# Fitting a minibinder to a Mut7-C RNase domain protein

A tryptophan sits in a loop just past a short strand of the target, a Mut7-C RNase domain-containing protein from an Armatimonadota bacterium. Beside it, helices present a largely hydrophobic surface to a 65-residue minibinder.

Target sequence: MKFVADCMLGKLAKWLRMLGYDTAFIPNADDDELVRIAVREDRILLTRDRRLCDRRMVRKRCVFVDWGTTREQVKQVFREMGLTLREDALFTRCTICNSEIVPIEKANIKDRVPPYVYKTQSAYGYCPRCDKIYWRGTHVQHVLEALLGEKDVATSLNEAQTGFGAESEGDVAES

Starting binder: DVIDILKKLKKEKNFEYYLMFEPKEEFIKFLRSKGVSEKDIKEIIKIREYFEKSGGYQLLLMLLD

Predicted starting complex, target first:
Amino acid sequence: MKFVADCMLGKLAKWLRMLGYDTAFIPNADDDELVRIAVREDRILLTRDRRLCDRRMVRKRCVFVDWGTTREQVKQVFREMGLTLREDALFTRCTICNSEIVPIEKANIKDRVPPYVYKTQSAYGYCPRCDKIYWRGTHVQHVLEALLGEKDVATSLNEAQTGFGAESEGDVAES
Amino acid sequence: DVIDILKKLKKEKNFEYYLMFEPKEEFIKFLRSKGVSEKDIKEIIKIREYFEKSGGYQLLLMLLD
Repeated sequence: MKFVADCMLGKLAKWLRMLGYDTAFIPNADDDELVRIAVREDRILLTRDRRLCDRRMVRKRCVFVDWGTTREQVKQVFREMGLTLREDALFTRCTICNSEIVPIEKANIKDRVPPYVYKTQSAYGYCPRCDKIYWRGTHVQHVLEALLGEKDVATSLNEAQTGFGAESEGDVAES
Repeated sequence: DVIDILKKLKKEKNFEYYLMFEPKEEFIKFLRSKGVSEKDIKEIIKIREYFEKSGGYQLLLMLLD
């Protein structure tokens, strides 16, 4: 499953890349170029422009993305496209440039990650184009499942803290 | 809401460095310098410590976009 996002959906594209989906984002592309990319590269077009989704060439390969938070938009795309969270796909695509992330030796990146991360994580990824180090961490799937399962970000973070023995304090987490 | 506070702070040039690399006391000083209340500082530190232990800083930064 591959995507192309219009200029208004840059944050959504970043999230889909983090979740392991090939997601093109070309902020200066006009509507005709977006349609060509969607057809030629077999991509689902993500747009906030309903008229673009109504074009014959993309009508069956277009998602009209609702107004909302990026989290709500990710949930919408997952629901409409029948996607599930893939833990092994997390941080396998560069969130900046959409390149596939390649393995990098831990010894080569000691000073480029937080000390506790370096001490506790064994596998690291690298985007050569952006010169950026990636790692998944632990418990990331649990946080993502809570976020995608109908809860807001603050509630999901509090539940993760509670899962590690922290107190649940609803009066601090609401706004 | 502490998430909204963190989203605003993420716009600061050095926020990602302070979040990931600064010692706890220096990060608290940074939050105070931005006018964050002591109540909200306590909650933000709980969130930071969770992601430090999990190594999940990059997910936290994505959540703050």

Every structure and binding outcome here comes from computation, not experiment. Each trial mutates the reference, the best design so far. Mutated residues belong to the binder, and the partners they touch belong to the target.

## The rim and the strand edge

Trial 1: what do Met20Gln in helix 2 and Lys53Tyr in helix 4 do?

Prediction: the pair is damaging. Met20 packs on Pro114, while Lys53 only grazes Tyr116 and Thr138. The variant has no reliable pose, but a polar amide may suit the proline ring less well than methionine does.

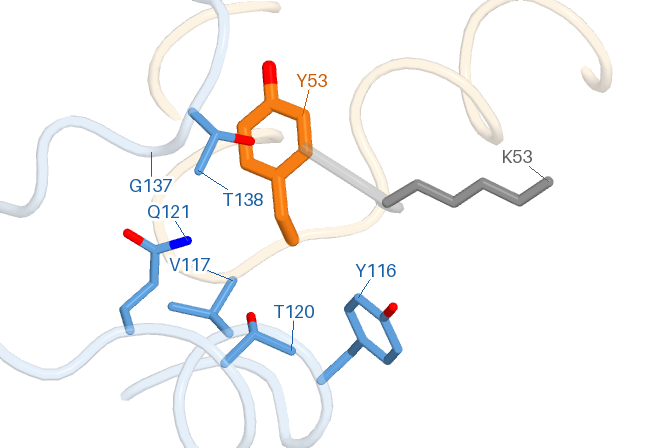
Lys53Tyr laid onto the reference pose near Tyr116 and Thr138, with the old side chain gray, the new one orange and target residues blue. Only one of the repeated predictions is pictured each time, with dashes for its possible hydrogen bonds; the description keeps to bonds found in a majority of the models.

Trial 2: how does the binder fare with Tyr18Phe, Gln58Tyr and Asp65Gln?

Prediction: affinity falls, and the pose becomes uncertain. Tyr18 has no lasting partner, but Gln58 in helix 5 packs on Phe91 and Trp135 and hydrogen-bonds to the backbone of Ile133 and Trp135. Terminal Asp65 forms a salt bridge with Lys14. Losing either the amide or the charge could explain the result.

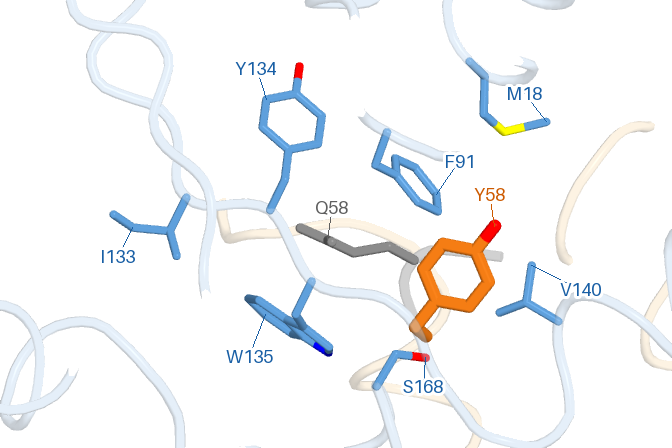
Gln58Tyr near Phe91, Ile133 and Trp135.

Trial 3: what follows from Tyr50Phe with Gln58Asn?

Prediction: affinity is lower, with no dependable placement. Tyr50 in helix 4 lies against Val143, Ala160, Gln161 and Phe164, and phenylalanine keeps its ring. Asparagine keeps Gln58's amide but may be too short to reach the target backbone.

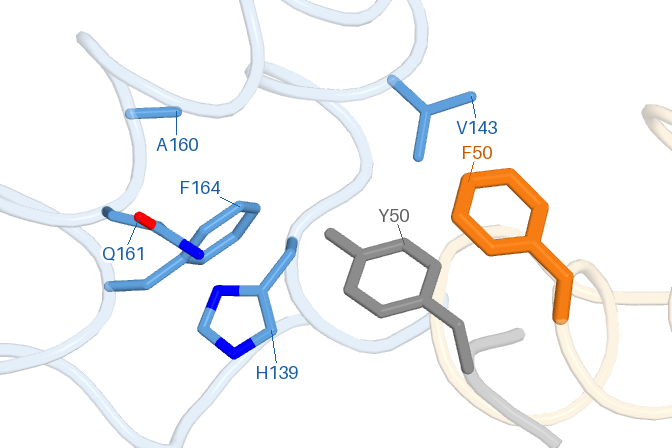
Tyr50Phe near Val143, Ala160, Gln161 and Phe164.

## Helices 4 and 5 against the target's helices

Trial 4: and Lys53Asn with Leu63Met?

Prediction: this variant is less likely to bind. Lys53 makes little contact, whereas Leu63 in helix 5 rests on Trp15, Leu147 and Val153. Flexible methionine might fit there less well, though no trustworthy pose emerges to show it.

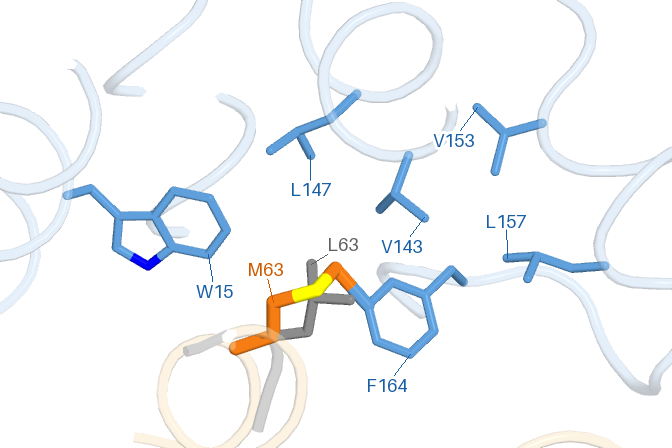
Leu63Met near Trp15, Leu147 and Val153.

Trial 5: what about Glu43Lys, Tyr50Phe and Met62Leu?

Prediction: they are tolerated, and the reference stays. Position 43 gives up a faint touch on Asn158. Phe50 retains Val143 and Phe164, and Leu62 inherits methionine's packing on Lys14, Trp15 and Met18. Tyr50's hydroxyl appears dispensable, which casts suspicion on Gln58Asn in trial 3.

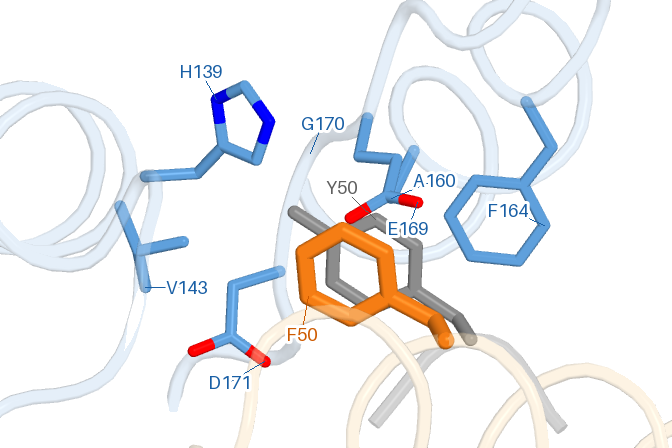
Tyr50Phe near His139, Val143 and Phe164.

Trial 6: what happens with Ile3Pro, Ser54Asp and Gln58Met?

Prediction: the set is expected to hurt, and no clear pose forms. Ile3 packs on Val153 and Ala154, and proline may distort its helix. Aspartate adds charge where Ser54 hydrogen-bonds to Thr138, while methionine lacks Gln58's amide. Any of these could be responsible.

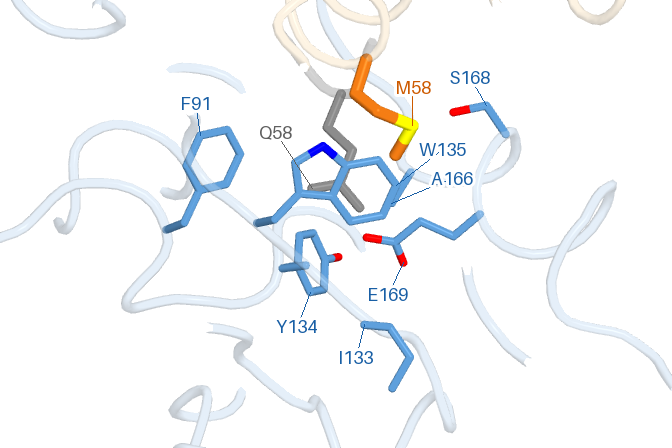
Gln58Met near Phe91, Ile133 and Trp135.

Trial 7: how does helix 4 take Lys39Leu, Glu43Ile and Phe51Leu?

Prediction: affinity is about unchanged, so the reference stands. Neither Leu39 nor Ile43 finds a steady partner. Leu51 loses phenylalanine's contact with Leu157, and the binder's Lys46 loses a backbone hydrogen bond to Gln161, suggesting that neither interaction is essential.

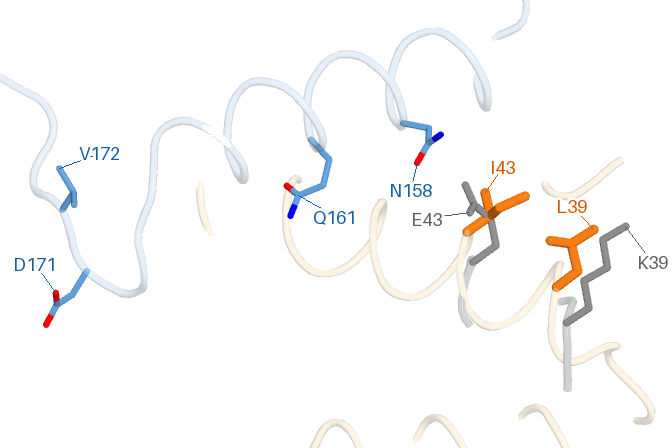
Glu43Ile and Lys39Leu near Asn158 and Gln161.

Trial 8: what comes of Met20Phe, Ser54Leu and Gln58Met?

Prediction: affinity drops, and the placement is unresolved. Phenylalanine puts a rigid ring where Met20 meets Pro114. Leucine may crowd Ser54's close approach to Thr138, and Gln58's hydrogen-bonding group is again removed. The effects cannot be separated.

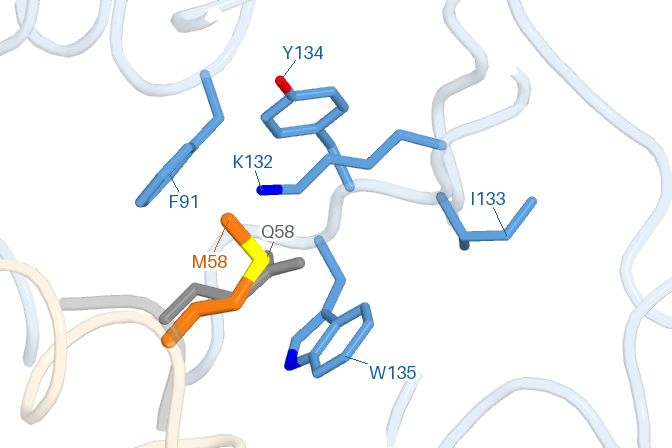
Gln58Met laid onto the reference pose near Phe91, Ile133 and Trp135.

Trial 9: what do the smaller side chains of Ile47Val and Leu63Thr do?

Prediction: they are tolerated, without displacing the reference. Val47 still reaches Leu157. Thr63 keeps Leu147 but lets go of Trp15 and Val153. The binder's Phe51 gains Val143 and Leu147, perhaps compensating.

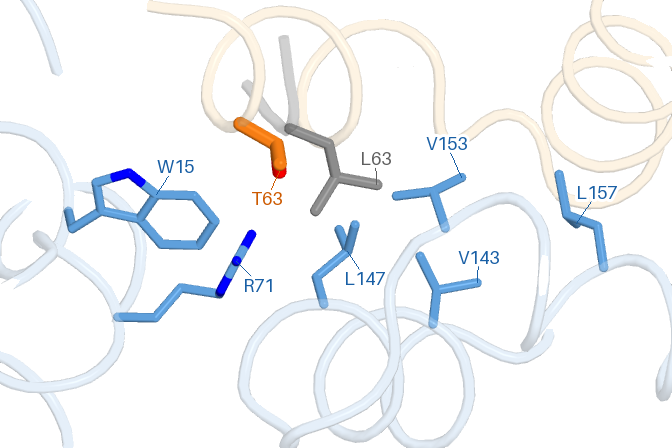
Leu63Thr near Trp15, Leu147 and Val153.

Trial 10: and Lys39Ile, Tyr50Leu and Lys53Leu?

Prediction: binding is less likely, with no settled pose. Both lysines have little or no target contact, so a plausible cause is the loss of Tyr50's ring, which covers Val143 and Phe164 more broadly than leucine could.

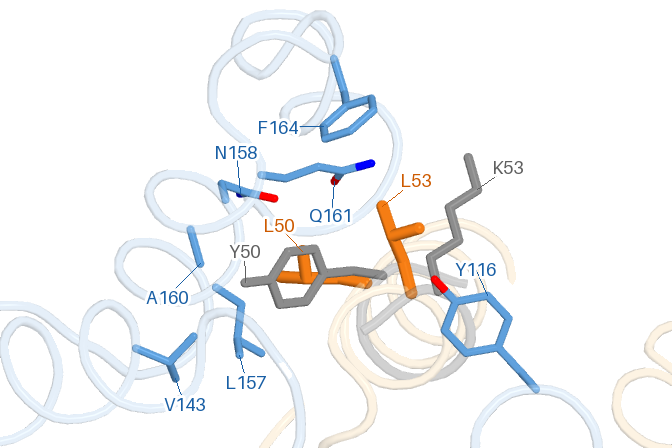
Tyr50Leu and Lys53Leu near Tyr116, Val143 and Phe164.

Trial 11: what is the effect of Lys24Leu, Tyr57Phe and Leu59Val?

Prediction: affinity rises, and this becomes the reference. Position 24 in helix 3 stays off the target. In helix 5, Phe57 keeps Pro114 but loses Val117, and Val59 keeps Leu144 while releasing Trp15, Val140 and Val143. The binder's Ser54 trades one bond to Thr138 for a backbone bond with His139. Smaller side chains may let the binder seat differently, though the thinner packing does not itself explain the gain.

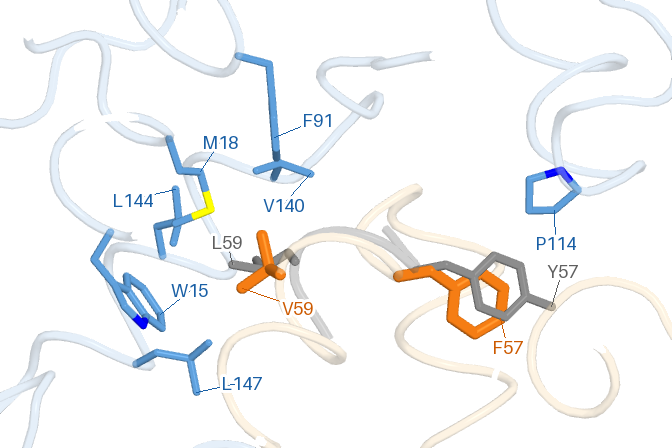
Leu59Val and Tyr57Phe near Trp15, Pro114 and Leu144.

Trial 12: how do Ile47Val and Met62Leu fare on this reference?

Prediction: the pair is advantageous and is carried forward. Position 47 loses only a glancing contact with Gln161. Leu62 packs on Lys14, Trp15 and Met18 as methionine does, and the binder's Gln58 regains a bond to Ile133 lost in trial 11. Both mutations appeared in neutral trials, so context seems to matter.

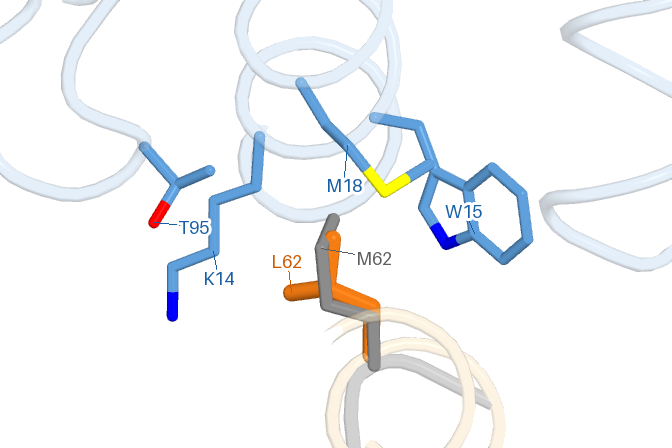
Met62Leu near Lys14, Trp15 and Met18.

## Around the target's Pro114 and Tyr116

Trial 13: what do Met20Gln and Glu52Lys bring?

Prediction: affinity falls sharply. Gln20 only brushes Pro114, where methionine packs. Lys52 in helix 4 still lies on Tyr116, but with the opposite charge. The binder's Phe57 moves from Pro114 to Tyr116, and its Lys53 loses Tyr116. Poorer cover of the proline may contribute.

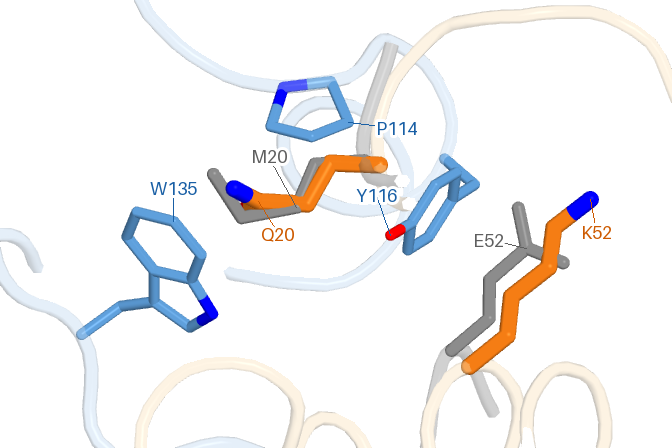
Met20Gln and Glu52Lys near Pro114, Tyr116 and Trp135.

Trial 14: what happens with Glu52Ser, Phe57Trp and Val59Trp?

Prediction: the set is severely damaging. Ser52 scarcely reaches Tyr116, while Trp57 stays on Pro114. Val59 sits against Met18, Phe91 and Leu144, and tryptophan also reaches Trp15, Leu19, Leu90, Val143 and Leu147. Yet the pose shifts and the binder's Ser54 loses its bond with His139, suggesting that the added bulk pushes the binder out of place.

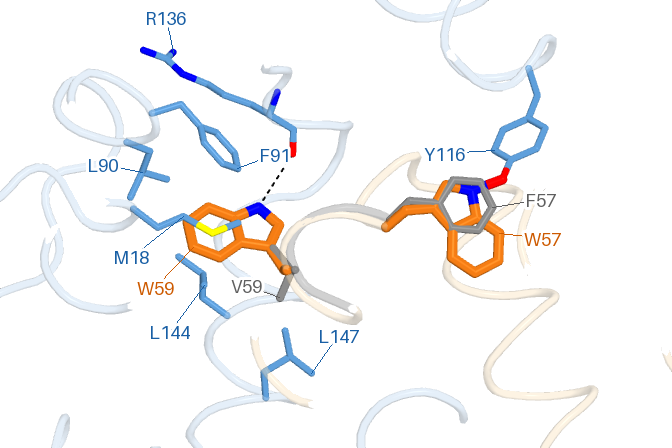
Val59Trp and Phe57Trp near Met18, Phe91, Tyr116 and Leu144.

Trial 15: what about Phe21Met, Lys53Tyr and Gly56Ala?

Prediction: affinity is higher, giving a new reference. Met21 in helix 2 keeps phenylalanine's contacts with Arg112, Val113 and Pro114, and Tyr53 replaces lysine against Tyr116. Where Gly56 just skims Val140, alanine packs on Val143 and may also steady helix 5. The gain belongs to the set, and comes despite the binder's Gln58 again losing its bond to Ile133.

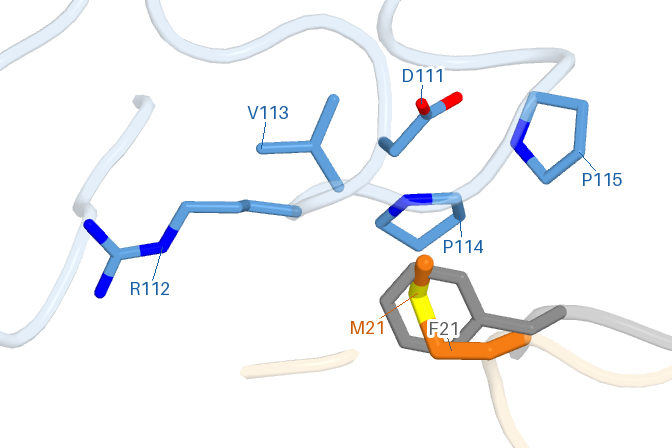
Phe21Met near Arg112, Val113 and Pro114.

Trial 16: how does this reference respond to Met20Gln, Glu49Asp and Glu52Lys?

Prediction: affinity is far lower. Position 49 remains without a partner. Gln20 and Lys52 keep their predecessors' contacts with Pro114 and Tyr116, but the binder's Met21 comes away from Arg112, Val113 and Pro114. As in trial 13, the added polarity or the reversed charge may unsettle this edge.

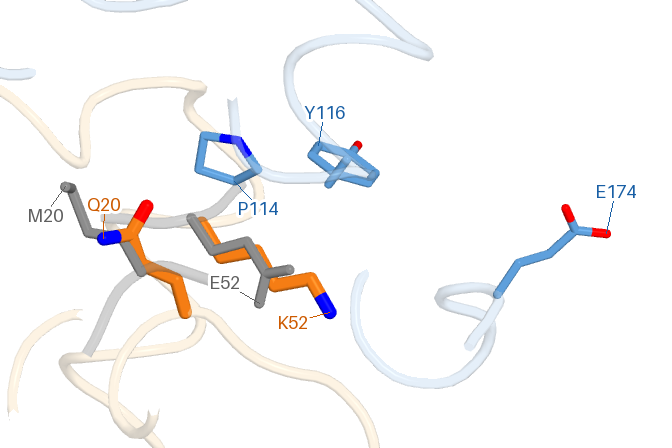
Met20Gln and Glu52Lys near Pro114 and Tyr116.

## The whole interface

The best design is that of trial 15, which also carries the mutations of trials 11 and 12. Its interface is modelled with confidence, and its predicted affinity is far higher than the starting binder's.

Final binder: DVIDILKKLKKEKNFEYYLMMEPLEEFIKFLRSKGVSEKDIKEIIKVREYFEYSGAFQVLLLLLD

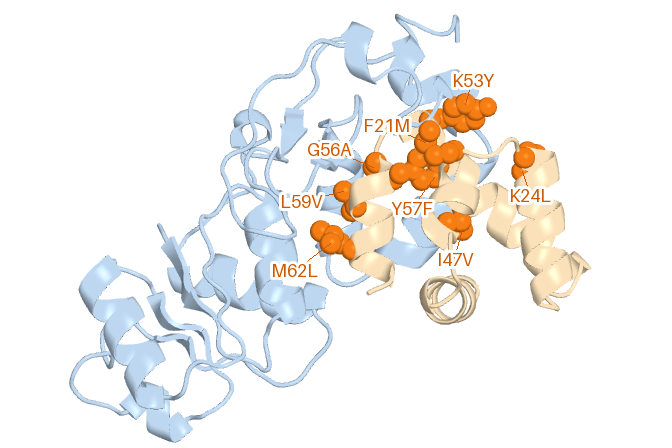
The final complex, with the target pale blue, the binder pale orange and side chains that differ from the start as orange spheres.

The predictions favor a binder with Gln58 bonding to the target's Trp135 backbone, and small Ser54 and Gly55 nestled against the same loop. They favor an aromatic ring at binder position 50 over the target's Val143 and Phe164, and compact hydrophobic residues in helix 5: Ala56 on Val143, Val59 on Met18, Phe91 and Leu144, and Leu62 on Trp15. At the rim, the binder's Met20, Met21 and Phe57 cover the target's Pro114, Glu52 and Tyr53 meet Tyr116, and Asp65 pairs with Lys14.

They disfavor replacing the binder's Gln58 or Ser54, combining Met20Gln with Glu52Lys, and loading positions 57 and 59 with tryptophan. Each was tried only alongside other mutations, so these cautions are inferences, but a close fit appears to count for more than added bulk.